# Reworking an Antibody Fv Against Glycine Cleavage System Protein H

The target is glycine cleavage system protein H from Candidatus Bathyarchaeota archaeon.

Target sequence: MPTWETISIQKRLLEEVESLVRKGYYLCVSEFVTEAVQNLLEKIWRERKRLLYTRKHAWIENALGKTRVGLSEYAAKRLKTIIDVRTGDTGQIIKQGEPLALLETTSNRLFVLFSPVSGKINRVNERVLEEPYLINEDAYGVGWIVEISPLNFEIEKEQLLKFEDYNNWVNSLQGRLLQR

Starting antibody Fv, each chain numbered sequentially from its first residue: VH: EVQLQESGPSLVKPSQTLSLTCSVTGDSIRRRAVSWIRKFPGNKLEYMGYIPHESLTIYHPSLKSRISITRDTSKNQHYLQLSSVTTEDTATYYCANRNTYYWGEGTLVTVSA VL: DIVLTQSPATLSVTPGDSVSLSCRASQSVDVVLHWYQQKSHESPRLLIKYITSLDSGIPSRFSGSGSGTDFTLSINSVETEDFGMYFCQQDYYGLTTFGGGTKLEIK

In silico complex, binder last:
């Protein structure tokens, strides 16, 4: 049985929602908010379930062909603001587990991102090179770092984690990032 | 393919400012910083600095008061200025791409009266 | 502020010998250690990235090993074109630094 709780929202946003209710687009504010939350939750889970992860906080799209690679949201939040990104070059062949990118943070710390799969780097996200903080803001979306063409994806993906297993890993004592 | 080429004077007098230009060609990511490195007589390499992005510069601490690294991304040119030079600044000066995988040919700069 | 100490300073060998060059860091550099070759009158040439990864076009007789603070560049059966200077580089913390170099020369 579902239970209900109250929440606070900014008055400006509430007034916009109330306007939609008065115009008849929604029955009440609660209906609008419940639908908005359900839609956002479904989007979030759908996005994460389409990814595979490493224990060293890389993600890759679970898709055929050219696939994007980046840093997990968990790691991005714990590393502080990323101020610089260095990647391999377009056309470079890289093996599973080799360093793919270096991420420098405001604490003058360097994080080494390792490739989740063997493959050819097809392109580098030039926006992230120019605006490294996008990795912190949208790790699974515009914060992708490289696009790779995997060489042996079907075999190598057996070593990768699905979201639930990755989430359990980062919540374990062994998987926690201890960053200060 | 990325190519880097240093240019500038080969002889500079003490107390003057050393000015070098690095021209970058090829399909490198043109918004990325160029690294400046120098090699002293005796084969000691010293990383001088780079600009990671437009709002930040990174310099070797011993050079901080005398060095300026700038760029003109529309021309794919990067500039090094080192003021108040002494004979100890005699070195071969290199520019390299940001990850230092590709180096220019280098230019020998002699500081001599 | 990381000091890389290379040894020996000079290594004299005959072509065909196998050699190992040492690089020791004053503190951990994780995996971000690279090796360069510089021949006379040439620019440095990247040999090995991230301790063990050969750069494109580098002969397989070159290999790298090590972890943390102690690193080794190995050349299996030195060839005449291998003579020159070898530098290690850390790019893990602070400004990048280079080792003092090892000169590989013909006996």
């Amino acid at each position: 049985m579902p239970t209900w709780e109250t929440i606070s929202i900014q008055k400006r946003l509430l007034e916009e929602v109330e306007s939609l209710v008065r115009k008849g687009y929604y029955l009440c504010v609660s209906e609008f908010v419940t639908e908005a939350v359900q839609n956002l939750l479904e989007k979030i889970w759908r996005e994460r379930k389409r990814l595979l992860y490493t224990r060293k906080h890389a993600w890759i799209e679970n898709a055929l062909g050219k696939t994007r690679v980046g840093l997990s949201e968990y790691a991005a939040k714990r590393l502080k603001t990323i101020i610089d990104v260095r990647t391999g070059d377009t056309g470079q062949i890289i093996k599973q587990g080799e360093p793919l990118a270096l991420l420098e943070t405001t604490s003058n710390r360097l994080f080494v991102l390792f490739s989740p799969v063997s493959g050819k780097i097809n392109r580098v996200n030039e926006r992230v090179l120019e605006e490294p903080y996008l990795i912190n803001e949208d790790a699974y979306g515009v914060g992708w770092i490289v696009e790779i063409s995997p060489l042996n994806f079907e075999i190598e993906k057996e070593q990768l984690l699905k979201f639930e297993d990755y989430n359990n890993w980062v919540n374990s004592l062994q998987g926690r990032l201890l960053q200060r | 393919e990325v190519q880097l080429q240093e240019s500038g004077p080969s002889l500079v007098k003490p107390s003057q400012t050393l000015s070098l230009t690095c021209s970058v060609t090829g399909d490198s990511i043109r918004r990325r910083a160029v690294s400046w490195i120098r090699k002293f007589p005796g084969n000691k390499l010293e990383y001088m600095g780079y600009i990671p992005h437009e709002s930040l510069t990174i310099y070797h601490p011993s050079l901080k008061s005398r060095i300026s690294i700038t760029r003109d991304t529309s021309k794919n040119q990067h500039y090094l200025q080192l003021s108040s030079v002494t004979t100890e600044d005699t070195a071969t000066y290199y520019c390299a791409n940001r990850n230092t995988y590709y180096w220019g040919e280098g230019t020998l700069v002699t500081v001599s009266a | 502020d990381i000091v890389l100490t290379q040894s020996p300073a000079t290594l004299s060998v005959t072509p065909g010998d196998s050699v190992s060059l040492s690089c020791r860091a004053s503190q951990s550099v994780d995996v971000v250690l690279h090796w360069y070759q510089q021949k006379s009158h040439e620019s440095p040439r990247l040999l090995i990235k991230y301790i063990t990864s050969l750069d494109s076009g580098i002969p397989s007789r070159f290999s790298g090993s090590g972890s943390g603070t102690d690193f080794t560049l190995s050349i299996n059966s030195v060839e005449t074109e291998d003579f020159g200077m070898y530098f290690c580089q850390q790019d893990y913390y602070g400004l990048t630094t280079f080792g003092g170099g090892t000169k590989l020369e013909i006996k």

The structures, contacts and binding outcomes described here are all computational inferences, not laboratory observations.

## Round 1: heavy-chain Asn99→Leu

It seems that the heavy-chain Asn99→Leu variant would bind the target far less strongly than the starting design, which served as the first baseline and stayed in place. Asn99 sat in CDR-H3, making only slight contact with target Thr87. With leucine there, the modelling gave no dependable placement of the binder, so no new contacts could be read. A likely reason is polarity: a greasy side chain gains little beside target Thr87 and Asp89.

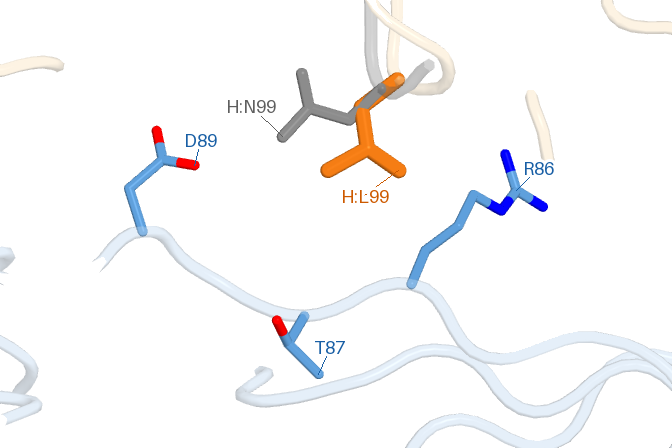
Heavy-chain Asn99→Leu, laid onto the earlier design's pose, with target Arg86, Thr87 and Asp89; the old side chain is gray, the new one orange and the target's residues blue. Here and below, any dashes link polar atoms that lie close in one sampled model; some don't hold up in repeat predictions, and the text doesn't count them.

## Round 2: light-chain Ser53→Asp

Note on light-chain Ser53→Asp: predicted binding went down sharply, and the baseline was kept. Ser53, in CDR-L2, lay at the edge of the interface, just touching target Glu98. The aspartate variant had no trustworthy modelled complex. Charge offers a plausible explanation, since the mutation put a second acid close to Glu98, where the two would be expected to repel.

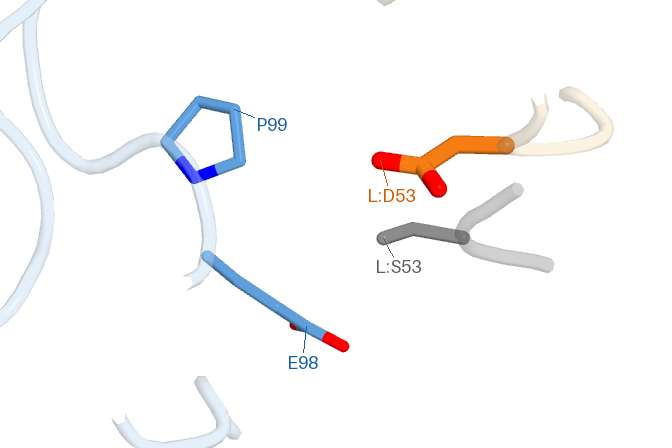
Light-chain Ser53→Asp, with target Glu98 and Pro99.

## Round 3: heavy-chain Arg31→Ser and Pro52→Leu

The complex formed by the target and the binder bearing heavy-chain Arg31→Ser and Pro52→Leu was likely much looser than with the baseline, which was not replaced. Arg31, in CDR-H1, had no steady contact with the target. Pro52, in CDR-H2, rested against target Asp84. Neither new side chain could be placed reliably. The old contacts do not explain so large a predicted loss, and the pair leaves open which mutation mattered.

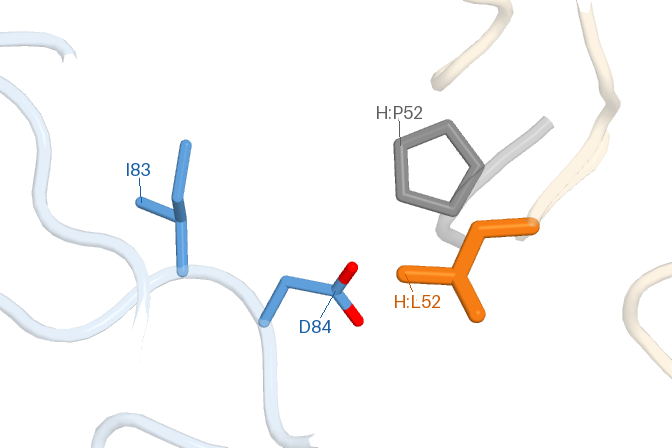
Heavy-chain Pro52→Leu, laid onto the earlier design's pose, with target Ile83 and Asp84.

## Round 4: heavy-chain Asn99→Ser and light-chain Tyr92→Leu

It seems that the variant with heavy-chain Asn99→Ser and light-chain Tyr92→Leu would bind the target more strongly than the baseline, and it became the new one. In CDR-H3, Ser99 made only a glancing contact with target Arg86, much as Asn99 had with Thr87. In CDR-L3, Tyr92 had grazed target Leu110, whereas Leu92 lay against Arg109 and Leu110 and formed a backbone-to-backbone hydrogen bond with Leu110. Elsewhere, heavy-chain Arg30 gained a hydrogen bond to the backbone of target Gly88. Leucine's nonpolar match with Leu110 may have helped, though the mutations were not separated.

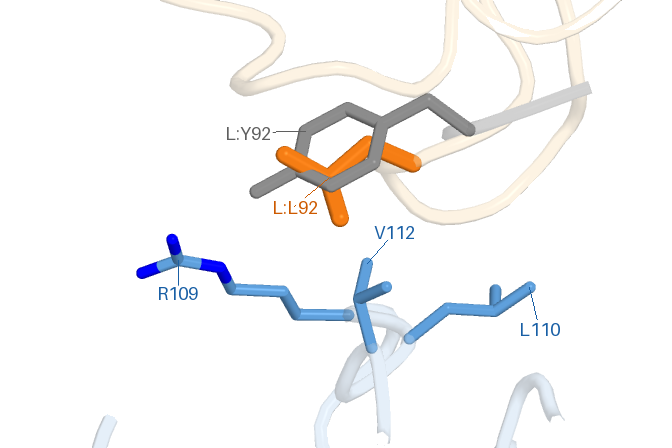
Light-chain Tyr92→Leu, with target Arg109, Leu110 and Val112.

## Round 5: heavy-chain Tyr101→Asp and light-chain Leu92→Ala

Note on heavy-chain Tyr101→Asp with light-chain Leu92→Ala: predicted binding dropped steeply, so the round 4 design remained the baseline. Tyr101, in CDR-H3, had touched target Arg86 and Leu102 lightly. Leu92 had supplied the contacts with Arg109 and Leu110 described above. No convincing complex was modelled for the double variant. Alanine's smaller side chain would be expected to cover less of Leu110, but the aspartate may equally have contributed.

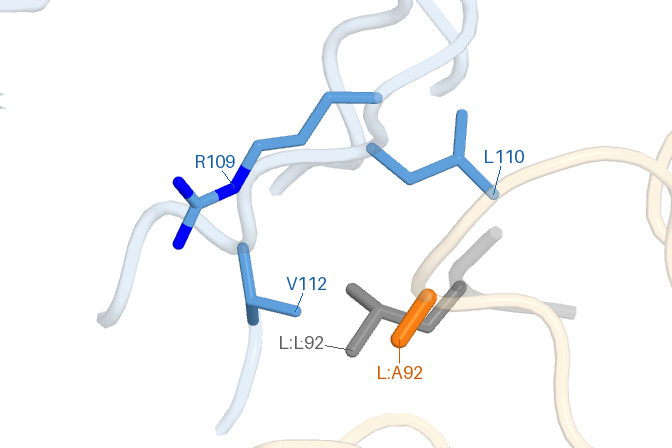
Light-chain Leu92→Ala, with target Arg109, Leu110 and Val112.

## Round 6: heavy-chain Arg30→Tyr and Tyr101→Gly, light-chain Val31→Met

The complex formed by the target and the binder bearing heavy-chain Arg30→Tyr and Tyr101→Gly and light-chain Val31→Met was likely far looser than with the baseline, which carried on. In CDR-H1, Arg30 had paired with target Asp89 through a salt bridge and hydrogen-bonded to the backbone of Gly88. Tyr101 had made light contacts with Arg86 and Leu102, and Val31, in CDR-L1, had nestled against Phe114. The new complex could not be modelled with confidence. Tyrosine cannot replace arginine's positive charge, but with three mutations at once the cause stayed unresolved.

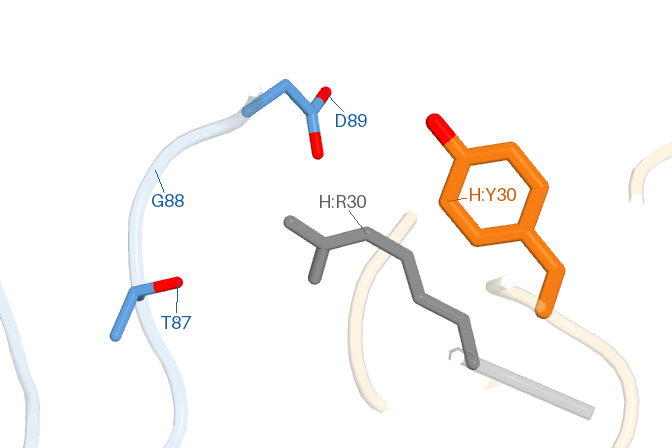
Heavy-chain Arg30→Tyr, laid onto the earlier design's pose, with target Thr87, Gly88 and Asp89.

## Round 7: heavy-chain Ala33→Ser and light-chain Ser53→Met

It seems that the variant with heavy-chain Ala33→Ser and light-chain Ser53→Met would bind the target more strongly than the baseline, whose place it took. Ala33, in CDR-H1, had no steady target contact, while Ser33 just reached target Asp84. In CDR-L2, Ser53 had likewise lacked a steady partner, and Met53 settled against Glu98. Methionine's larger, uncharged side chain may have added contact without the repulsion expected of an acid. The two contributions were not isolated.

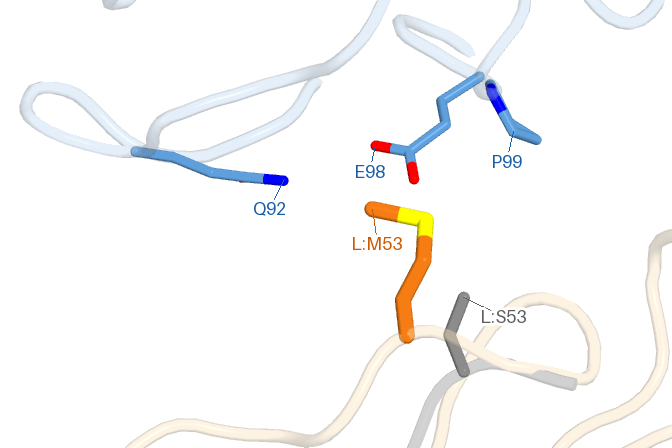
Light-chain Ser53→Met, with target Gln92, Glu98 and Pro99.

## Round 8: heavy-chain Arg31→Ser

Note on heavy-chain Arg31→Ser: predicted binding stayed about level, and the baseline was retained. Neither Arg31 nor Ser31, in CDR-H1, held a steady contact with the target, which fits the small effect. Neighboring heavy-chain Arg30 did come to lie against target Asp89. Serine was therefore tolerated here, which makes this mutation a less likely source of the large predicted loss in round 3, although the baseline had since changed.

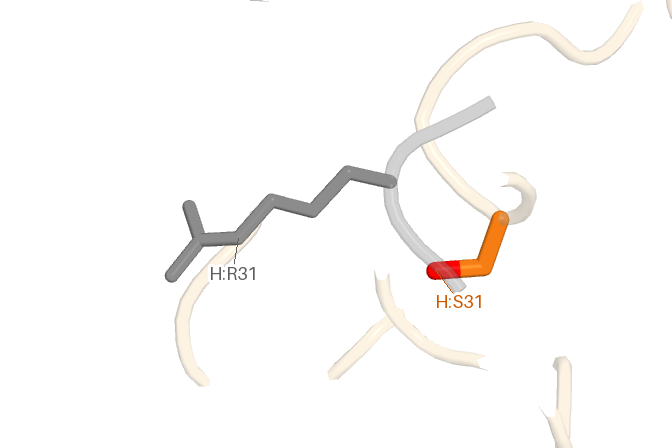
Heavy-chain Arg31→Ser, with the old binder laid onto the new pose; no target residue is close enough to be drawn.

## Round 9: heavy-chain Ser99→Asn

The complex formed by the target and the binder bearing heavy-chain Ser99→Asn was likely little different from that with the baseline, which kept serine. In CDR-H3, Ser99 had brushed target Arg86 and Thr87, whereas Asn99 formed a hydrogen bond to the backbone of Thr87. That extra bond brought no clear predicted gain. Both side chains are small and polar, which may be why either was accepted where leucine had fared badly.

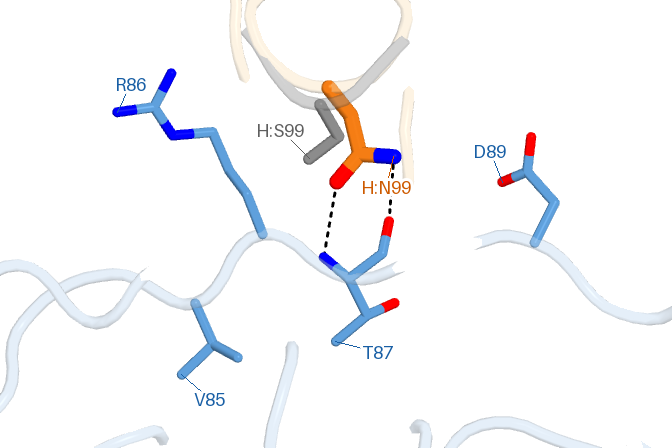
Heavy-chain Ser99→Asn, with target Val85, Arg86, Thr87 and Asp89.

## Round 10: heavy-chain Ser33→Thr and Leu56→Trp

It seems that the variant with heavy-chain Ser33→Thr and Leu56→Trp would bind the target about as strongly as the baseline, which was left unchanged. Thr33, in CDR-H1, touched target Asp84 as lightly as Ser33 had. In CDR-H2, Leu56 had only skimmed Ile83, while Trp56 covered Ile83 and Thr106. Meanwhile, the backbone hydrogen bond from heavy-chain Arg98 to Arg86 disappeared. That loss may have offset the tryptophan's added contact.

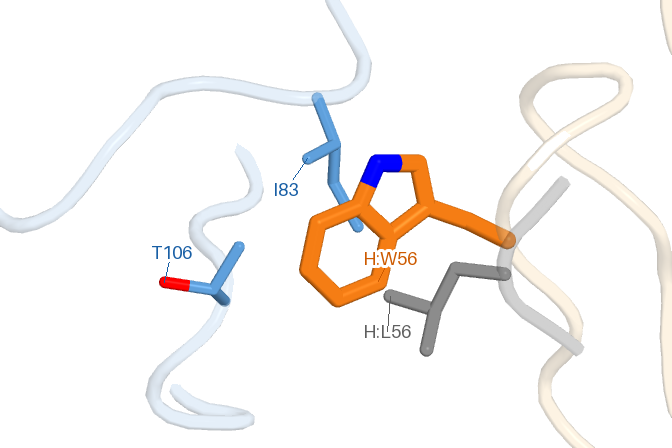
Heavy-chain Leu56→Trp, with target Ile83 and Thr106.

## Round 11: heavy-chain His53→Ser and light-chain Lys49→Glu

Note on heavy-chain His53→Ser with light-chain Lys49→Glu: predicted binding fell greatly, and the baseline stood. His53, in CDR-H2, had hydrogen-bonded to the backbone of target Glu130. Lys49, in the light-chain framework, had only grazed Gln92. The double variant yielded no complex worth interpreting. One mutation shortened a side chain and the other reversed a charge, but nothing here shows which did the harm.

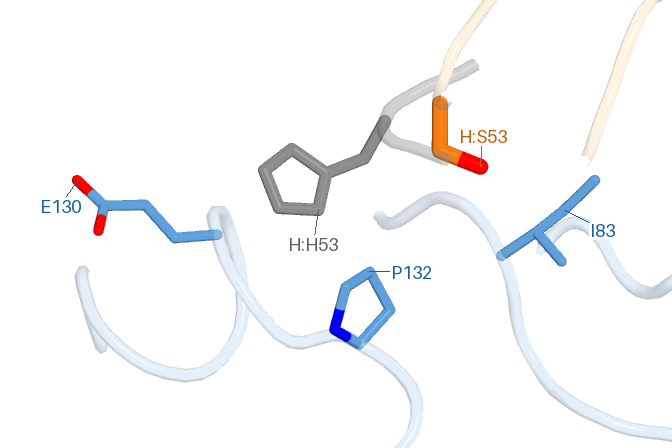
Heavy-chain His53→Ser, laid onto the earlier design's pose, with target Ile83, Glu130 and Pro132.

## Round 12: heavy-chain His53→Pro

The complex formed by the target and the binder bearing heavy-chain His53→Pro was likely tighter than with the baseline, and this design was carried forward. In CDR-H2, His53 gave up its hydrogen bond to the backbone of target Glu130, and Pro53 lay against Asp84 and Pro132 instead. Heavy-chain Arg30 gained a salt bridge with Glu130, and Arg31 moved against Glu126, while Arg98 lost its salt bridge with Asp84. Nonpolar contact between the two prolines may have helped, alongside the shift in charged contacts.

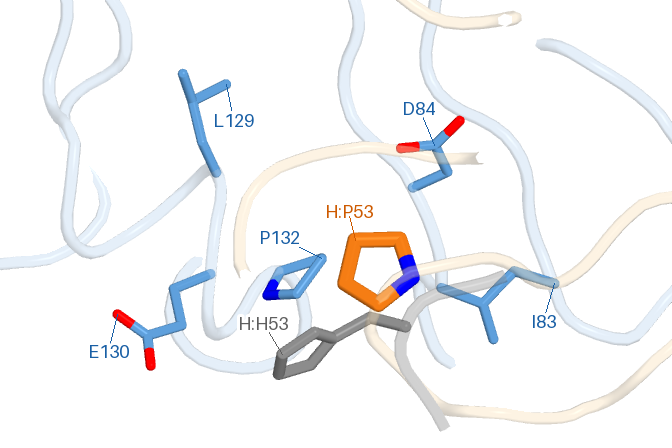
Heavy-chain His53→Pro, with target Ile83, Asp84, Leu129, Glu130 and Pro132.

## Round 13: heavy-chain Arg32→Met and light-chain Tyr93→Leu

It seems that the variant with heavy-chain Arg32→Met and light-chain Tyr93→Leu would bind the target less strongly than the baseline, which was kept. Arg32, in CDR-H1, had touched target Leu129 slightly, and Met32 made no steady contact. In CDR-L3, Tyr93 lost its hydrogen bond to Arg109, leaving Leu93 with only a marginal touch. Heavy-chain Ser33 and Arg98 gained polar contacts with Asp84, evidently without making up the difference. Leucine cannot form tyrosine's side-chain hydrogen bond, a possible part of the predicted loss.

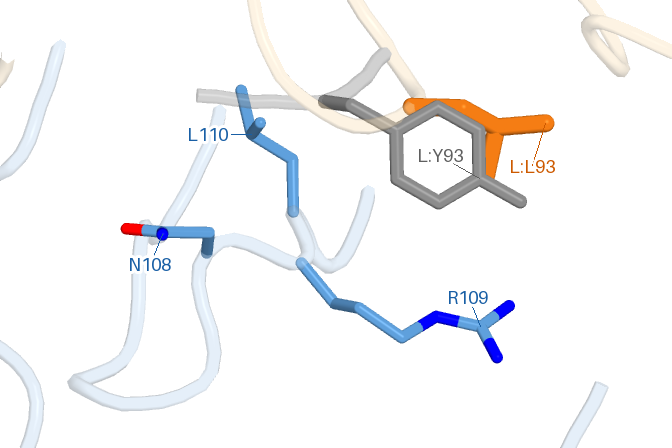
Light-chain Tyr93→Leu, with target Asn108, Arg109 and Leu110.

## Round 14: light-chain Tyr93→Asp

Note on light-chain Tyr93→Asp: predicted binding collapsed, and the baseline held. Tyr93 had hydrogen-bonded to target Arg109 from CDR-L3. Aspartate might have been expected to attract that arginine, yet no reliable complex emerged. Opposite charge alone was evidently not enough in the model; the lost aromatic ring may have mattered more.

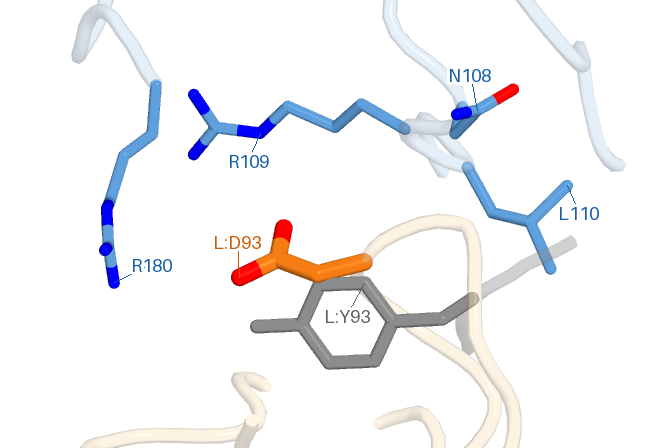
Light-chain Tyr93→Asp, with target Asn108, Arg109, Leu110 and Arg180.

## Round 15: heavy-chain Pro52→Val and Tyr101→Met

The complex formed by the target and the binder bearing heavy-chain Pro52→Val and Tyr101→Met was likely about as tight as with the baseline, which was not changed. In CDR-H2, Pro52 had rested on target Ile83, and Val52 shifted to Asp84. In CDR-H3, Tyr101's light touch on Arg86 vanished with Met101. Pro53 lost its contacts with Asp84 and Pro132, while Ser33 and Arg98 gained polar ones with Asp84. These gains and losses may have roughly cancelled.

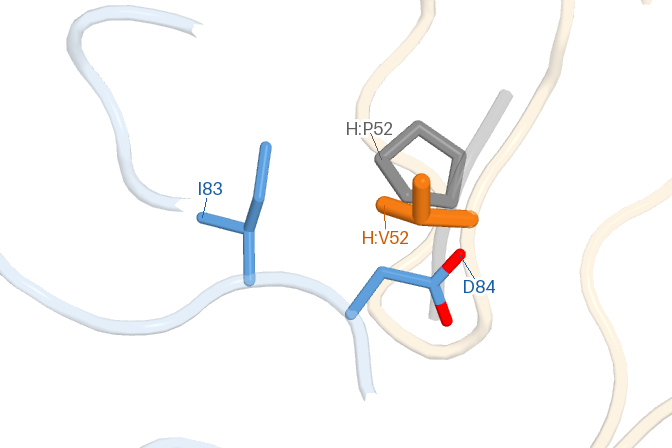
Heavy-chain Pro52→Val, with target Ile83 and Asp84.

## Round 16: heavy-chain Tyr101→Met

It seems that the heavy-chain Tyr101→Met variant would bind the target less strongly than the baseline, which remained in use. Once more, the CDR-H3 side chain lost its slight contact with target Arg86, and Pro53 came away from Asp84 and Pro132. Glu54 also came near Glu131, a like charge that may have been unfavorable. Ser33 gained a hydrogen bond to Asp84. Why adding Val52 in round 15 gave a better prediction than Met101 alone is not clear from the contacts.

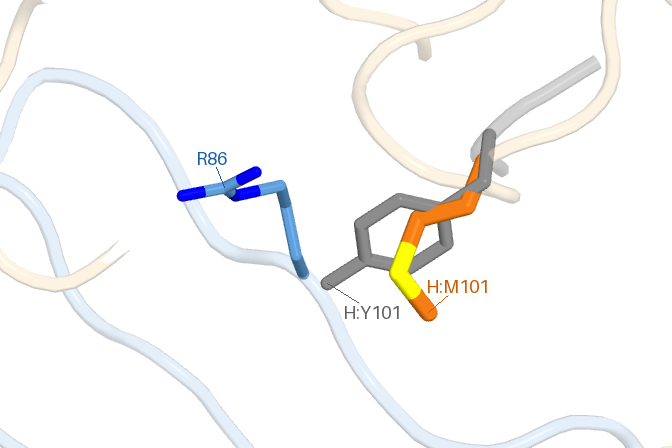
Heavy-chain Tyr101→Met, with target Arg86.

## Round 17: heavy-chain Arg30→Ser, light-chain Tyr93→Phe and Gly94→Arg

Note on heavy-chain Arg30→Ser with light-chain Tyr93→Phe and Gly94→Arg: predicted binding went up, and this variant became the baseline. In CDR-H1, Arg30 gave up its salt bridge with target Glu130, leaving Ser30 with a faint touch. In CDR-L3, Phe93 replaced Tyr93's hydrogen bond with contacts against Asn108 and Arg109. Arg94 formed a salt bridge with Glu104, hydrogen-bonded to the backbone of Thr106 and lay along Ser107 and Asn108; the backbone-to-backbone bond with Asn108 survived. Heavy-chain Arg98 lost its own salt bridge with Glu104. Arg94's opposite charge to Glu104 is a likely source of benefit, but the three mutations were not tested apart.

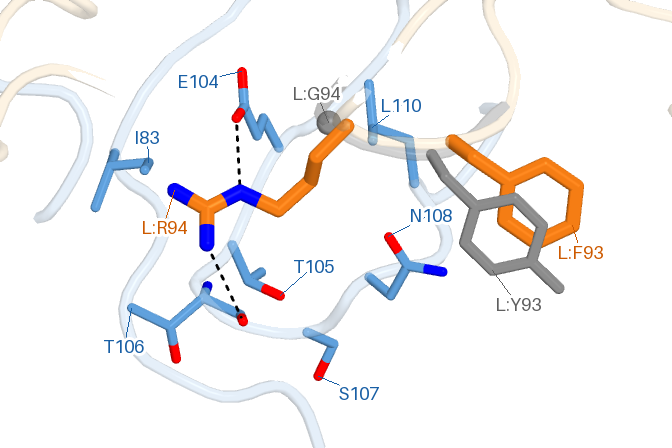
Light-chain Gly94→Arg and Tyr93→Phe, with target Ile83, Glu104, Thr105, Thr106, Ser107, Asn108 and Leu110.

## The best design

The round 17 design was the best overall, with predicted binding far stronger than that of the starting antibody.

Final sequence: VH: EVQLQESGPSLVKPSQTLSLTCSVTGDSISRRSVSWIRKFPGNKLEYMGYIPPESLTIYHPSLKSRISITRDTSKNQHYLQLSSVTTEDTATYYCANRSTYYWGEGTLVTVSA VL: DIVLTQSPATLSVTPGDSVSLSCRASQSVDVVLHWYQQKSHESPRLLIKYITMLDSGIPSRFSGSGSGTDFTLSINSVETEDFGMYFCQQDLFRLTTFGGGTKLEIK

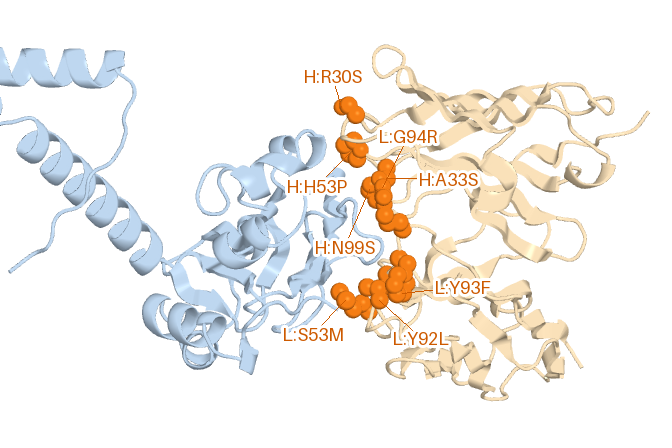
The whole final complex, with the target in pale blue, the binder in pale orange and the side chains that differ from the start as orange spheres.

## What this target wants from a binder

The predictions favor a light chain that follows the target's 104–110 stretch. At light-chain position 92, leucine suits target Leu110; alanine appeared only in a failed pair. Position 93 favors an aromatic residue beside Arg109: aspartate alone was predicted to be very damaging, and leucine came with a poorer pair. Arginine at 94 is promising because it can pair with Glu104, though its benefit was never isolated. At 53, near Glu98, the predictions favor uncharged methionine, with some doubt because it arrived in a pair, and warn clearly against aspartate.

On the heavy chain, proline at 53 has the firmest support, having been tested alone; it meets Asp84 and Pro132. Position 99 favors small, polar serine or asparagine over leucine. Tyrosine is the safer choice at 101, although methionine was tolerated alongside Val52. Serine at 33 can reach Asp84, and threonine seems acceptable. Position 30 does not strictly need a positive charge, since serine appeared in the best design.

Above all, the predictions advise against placing acids near Glu98, and against assuming that an acid beside Arg109 will help.